Researcher: The target is a helicase associated domain-containing protein from Streptomyces.

Target sequence: ITPEAAARRRTSRIYPASPGLAHARAYATLNGHLACSKDTHHDGFALGDWLTQKRRAARQGRLSPTTAHALENLDPWWCPPWPHPWQRTYQQAKLHHHTGQDHCPTLQQWTEQQRTHWTTLHPTQQKLLSAIGIHPG

Starting nanobody, numbered sequentially along the chain: EVQLVESGGGLVQPGRSLTLSCAASGSISDSDRYGWYRQAPGKQRELVAAIVFDGAGYADSVKGRFTISRDNAKNSIYLQMNSLRPEDTALYYCARAKSFGAPFDYWGQGTQVTVSS

Modeller: All structures and outcomes here are computed predictions, and real binding may differ.

Researcher: What does G57->N do in the binder's CDR2?

Modeller: The starting nanobody has no reliable placement on the target, so G57's partners are unknown. The replacement is predicted to weaken binding. Asparagine adds a polar amide and restricts the backbone more than glycine does, but this variant's placement is also uncertain, and no contact explains the loss.

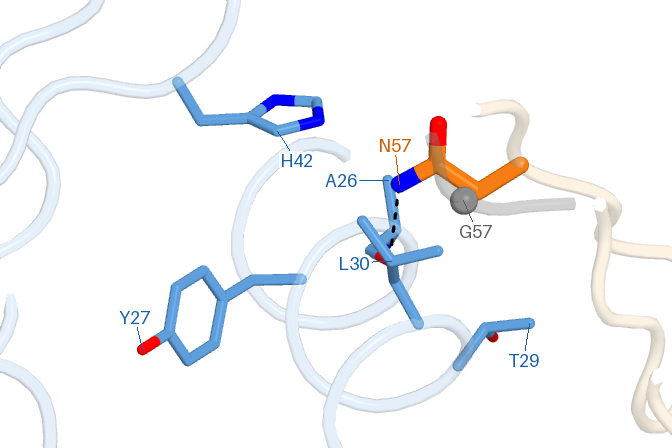
G57->N with target A26, Y27, T29, L30 and H42, showing the old residue in gray, the new one in orange and the target's residues in blue. These views use one predicted model apiece and draw its polar contacts as dashes; the text follows the consensus of the predictions, so the two can differ.

Researcher: And G57->M, a flexible, nonpolar side chain in place of the same glycine?

Modeller: It underperforms the parent sequence in silico, again without dependable contacts. Since both a polar and a nonpolar residue do worse, size may matter more here than polarity.

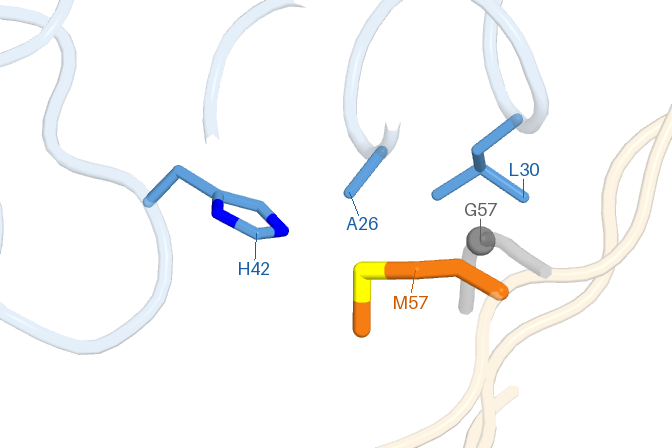
G57->M with target A26, L30 and H42.

Researcher: What about A50->T, also in CDR2?

Modeller: What A50 touches in the parent sequence is unresolved. Threonine is predicted to weaken binding, so alanine stays. The added hydroxyl and methyl groups could crowd a tight space, though the complex is too uncertain to show that.

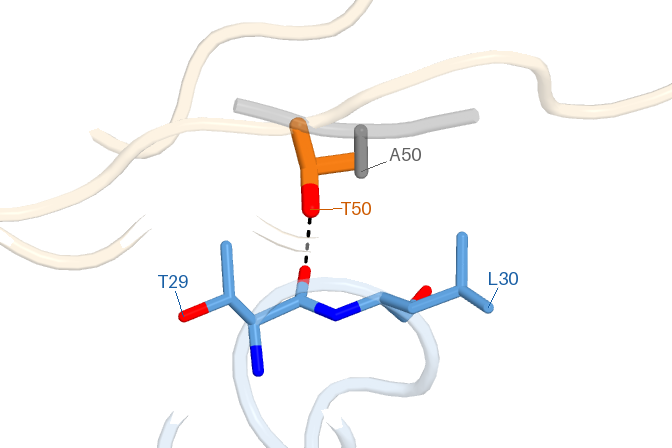
A50->T with target T29 and L30.

Researcher: How does R33->L fare in the binder's CDR1?

Modeller: R33 has no assignable partners in the starting design. The leucine variant underperforms in silico and finds no convincing position on the target. Leucine gives up arginine's charge and hydrogen-bond donors, either of which might matter.

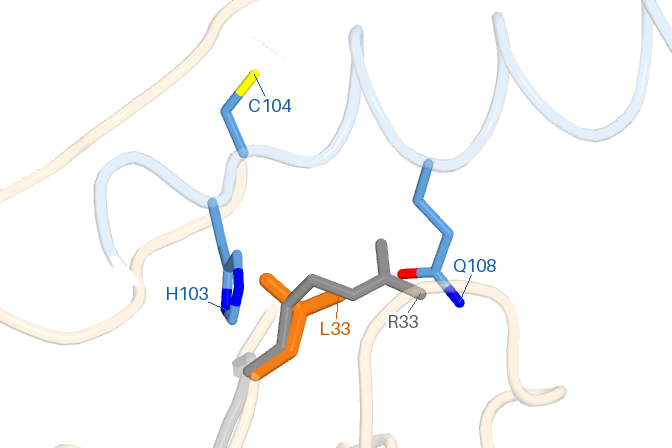
R33->L with target H103, C104 and Q108, the parent binder overlaid on the variant's pose.

Researcher: What happens with G57->T, where the glycine's contacts are unknown?

Modeller: Binding is predicted to weaken, and the docking remains doubtful. Threonine branches right beside the backbone, which may be awkward where glycine needs so little room.

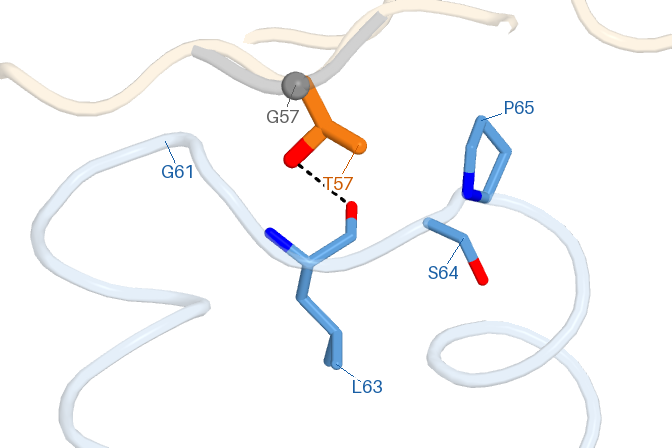
G57->T with target G61, L63, S64 and P65, the parent binder overlaid on the variant's pose.

Researcher: And I51->Q in CDR2?

Modeller: No target contact can be trusted for I51. Glutamine underperforms in silico, with the interface still undefined. This position usually faces a nanobody's own core, so a polar amide might disturb the support beneath the loop.

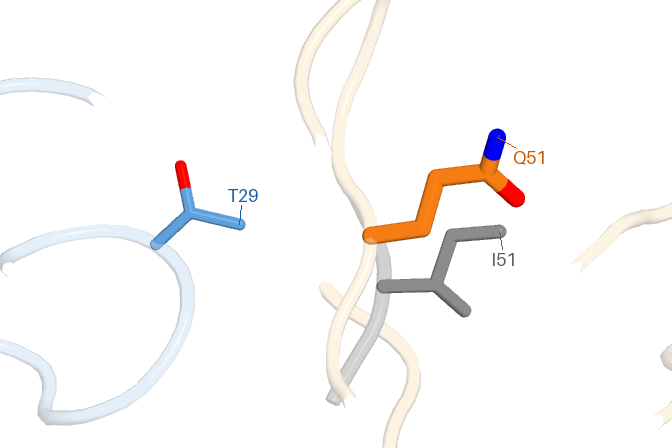
I51->Q with target T29.

Researcher: What does an aromatic ring do in place of the CDR2 glycine, with G57->Y?

Modeller: That replacement is predicted to weaken binding. Tyrosine can cover a broad surface, but no credible partner for its ring emerges. The result fits a limit on bulk at this position.

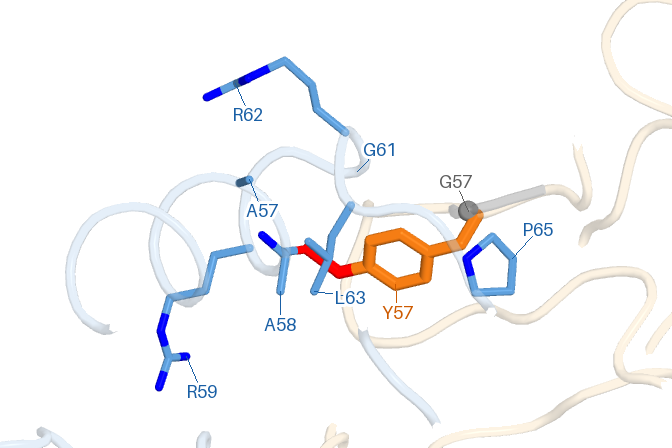
G57->Y with target A57, A58, R59, G61, R62, L63 and P65, the parent binder overlaid on the variant's pose.

Researcher: How does R33->S compare with the parent sequence?

Modeller: The arginine's partners are still unknown, and serine underperforms it in silico. The variant has no clear binding mode either. With leucine and a short polar residue both falling behind, arginine's reach or charge may be useful.

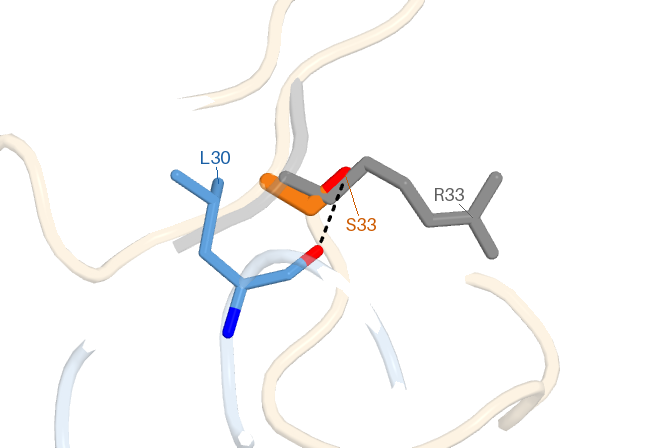
R33->S with target L30, the parent binder overlaid on the variant's pose.

Researcher: What about I51->L, which moves the branch point of that CDR2 side chain?

Modeller: It is predicted to weaken binding, with no trustworthy contacts before or after. Leucine keeps isoleucine's size and hydrophobicity, so this result, alongside glutamine's, suggests that the particular shape of I51 matters.

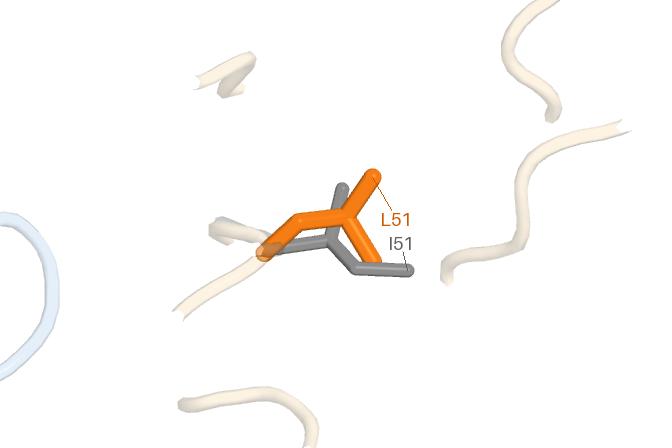
I51->L with the parent binder overlaid on the variant's pose and no target residue near enough to draw.

Researcher: And G57->I?

Modeller: The comparison is still with a glycine of unknown contacts, and isoleucine underperforms it in silico. The placement stays ambiguous. Like threonine, isoleucine puts bulk close to the backbone, where there may be little space.

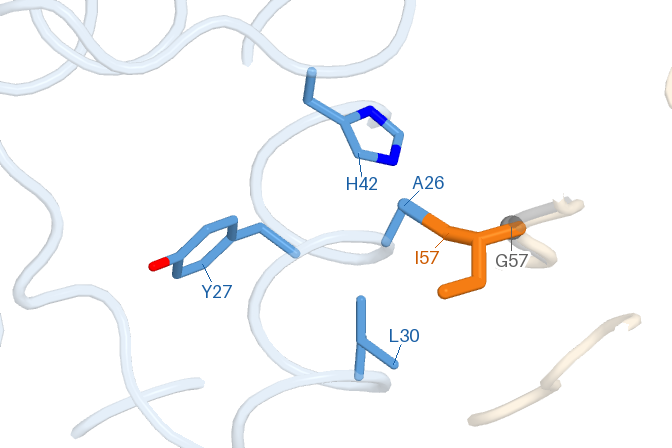
G57->I with target A26, Y27, L30 and H42, the parent binder overlaid on the variant's pose.

Researcher: What does G57->A do to that position?

Modeller: Predicted binding is essentially unchanged, and the parent sequence keeps glycine. Neither version docks convincingly. A methyl group is tolerated while every larger side chain tried does worse, which points to a preference for small residues.

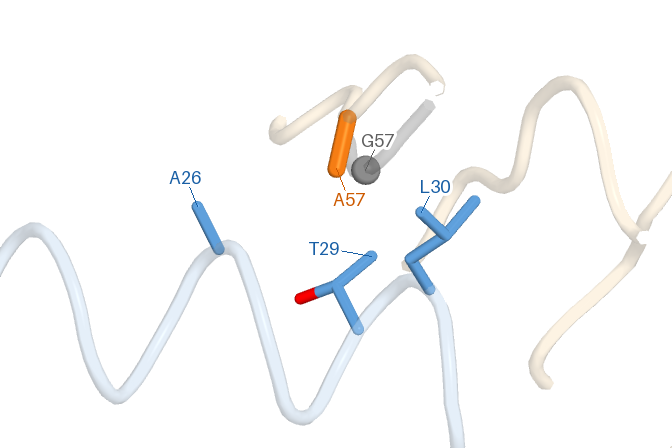
G57->A with target A26, T29 and L30.

Researcher: How about V52->D in CDR2?

Modeller: V52's neighbours on the target are uncertain in this parent sequence. The variant underperforms in silico and leaves them uncertain. Aspartate is costly to remove from water, so it would be a poor substitute if valine sits against a nonpolar surface.

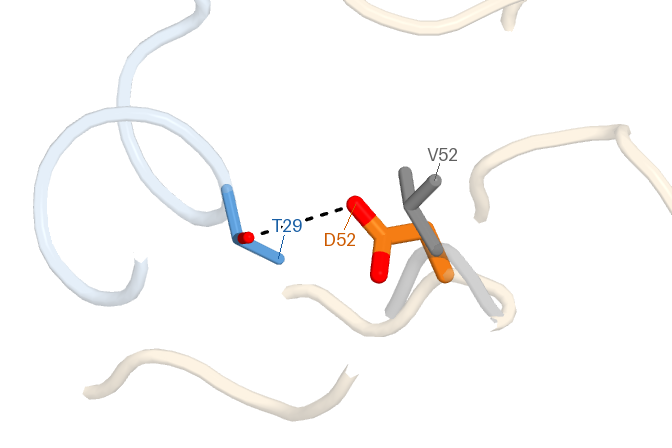
V52->D with target T29.

Researcher: What happens with G101->N in the binder's CDR3?

Modeller: G101 likewise has no established partners. The replacement is predicted to strengthen binding, and this variant becomes the parent sequence. The nanobody now takes a well-defined position. N101 hydrogen-bonds to the backbone of target G32, in a loop, and L74, in a helix, while its own backbone bonds to target K94. An amide suits exposed backbone groups, and bridging these separate stretches of the target probably helps anchor CDR3.

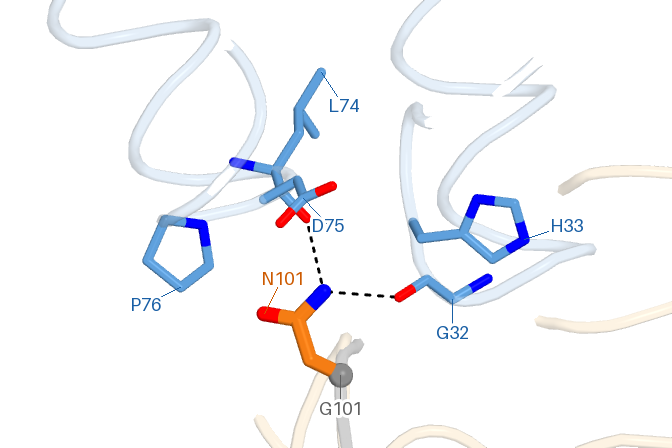
G101->N with target G32, H33, L74, D75 and P76.

Researcher: With N101 in place, what does F104->Y do?

Modeller: F104, in CDR3, rests against target H98 and hydrogen-bonds to it through its own backbone. Tyrosine is predicted to weaken binding sharply, so phenylalanine stays. The complex loses its defined arrangement. The only addition is a hydroxyl, which may lack room or a polar partner, though no reliable contacts remain to confirm this.

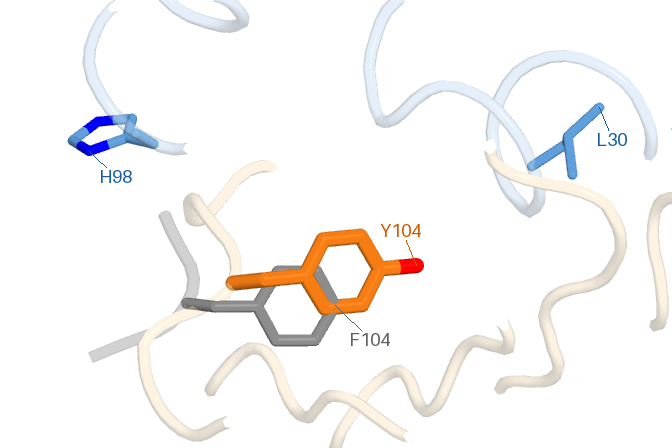
F104->Y with target L30 and H98.

Researcher: And G55->V in CDR2?

Modeller: G55 only grazes target T29. The valine variant outperforms the parent sequence in silico, and V55 is carried forward with N101. It lies against target R25 and A26, on the same helix as T29. Valine probably adds nonpolar contact with the alanine and the arginine's hydrocarbon stem, a surface glycine cannot reach.

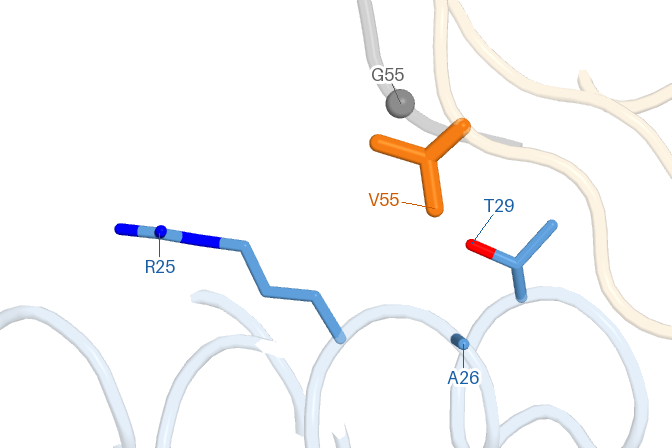
G55->V with target R25, A26 and T29.

Researcher: What does R33->Q do in this parent sequence?

Modeller: Here the binder's R33 hydrogen-bonds to the backbone of target T29 and L30. Glutamine underperforms by a wide margin in silico, and arginine is retained. The variant can no longer be placed with confidence. Glutamine can donate hydrogen bonds, but it is shorter and neutral. Backbone carbonyls at the end of this target helix plausibly favor a long, positively charged donor, which also fits the leucine and serine results.

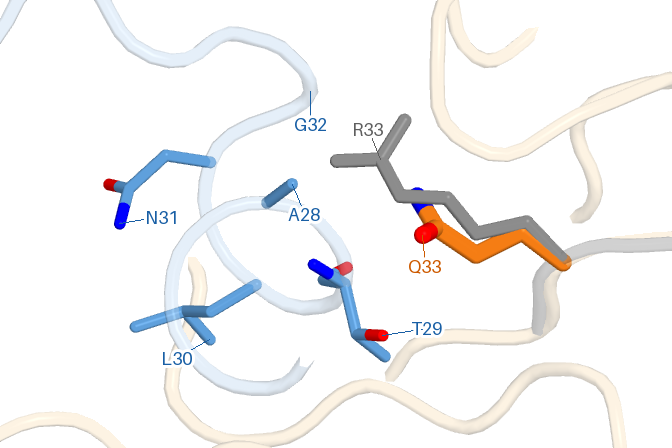
R33->Q with target A28, T29, L30, N31 and G32, the variant overlaid on the parent binder's pose.

Researcher: How does F100->I fare in CDR3?

Modeller: F100 sits against target A28, T29 and L74. Isoleucine is predicted to strengthen binding greatly, and it joins the parent sequence. I100 keeps the contact with target A28 and meets G32 in place of T29 and L74. A smaller, branched side chain may fit better where the helix turns into a loop, beside the binder's N101, although the contacts alone do not explain so large a gain.

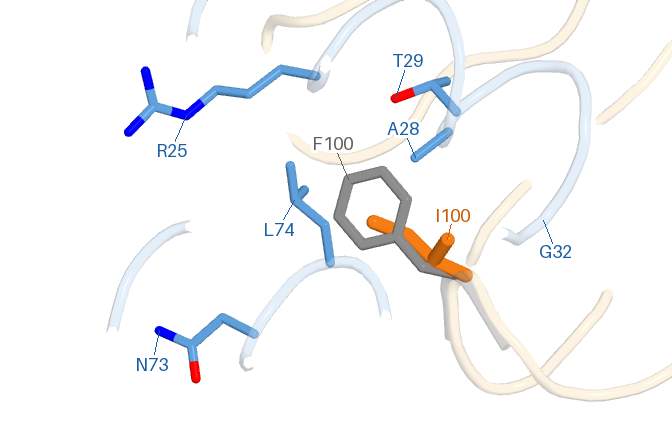
F100->I with target R25, A28, T29, G32, N73 and L74.

Researcher: Which variant ranks highest overall?

Modeller: The one carrying G55->V + F100->I + G101->N. It far outperforms the starting nanobody in silico and has a confidently predicted interface.

Its sequence is: EVQLVESGGGLVQPGRSLTLSCAASGSISDSDRYGWYRQAPGKQRELVAAIVFDVAGYADSVKGRFTISRDNAKNSIYLQMNSLRPEDTALYYCARAKSINAPFDYWGQGTQVTVSS

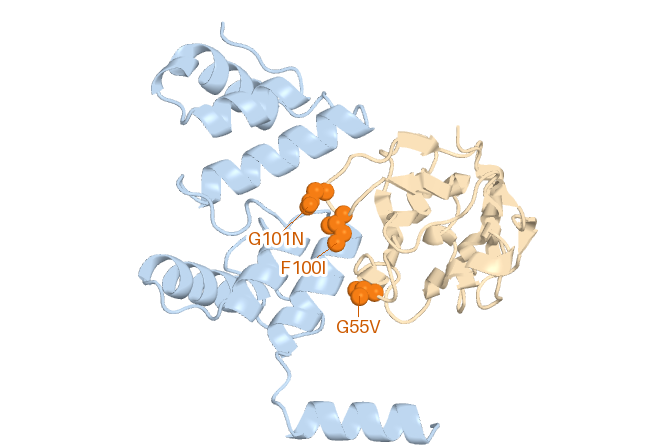
The whole final complex, with the target in pale blue, the binder in pale orange and the side chains that differ from the start as orange spheres.

Researcher: What does this target want from a binder?

Modeller: The predictions favor compact nonpolar side chains along the target's stretch from R25 to G32. The binder's V55 covers target R25 and A26, its V52 meets T29, its A50 meets T29 and L30, and its I100 lies against A28 and G32. They also favor hydrogen bonds to the target's backbone, from an arginine at binder position 33 to T29 and L30, and from an asparagine at 101 to G32 and L74.

Around that centre, the binder's P103 touches target H98. Its framework residues L47 and Q44 contact target L30 and Q101 respectively, and its K63 forms a salt bridge with target D43. No variant tests how much these contribute.

Within the binder, the predictions favor keeping I51, F104 and a glycine or alanine at 57. They argue against anything larger at 57, a shorter neutral residue at 33, threonine at 50, aspartate at 52, phenylalanine at 100 and tyrosine at 104.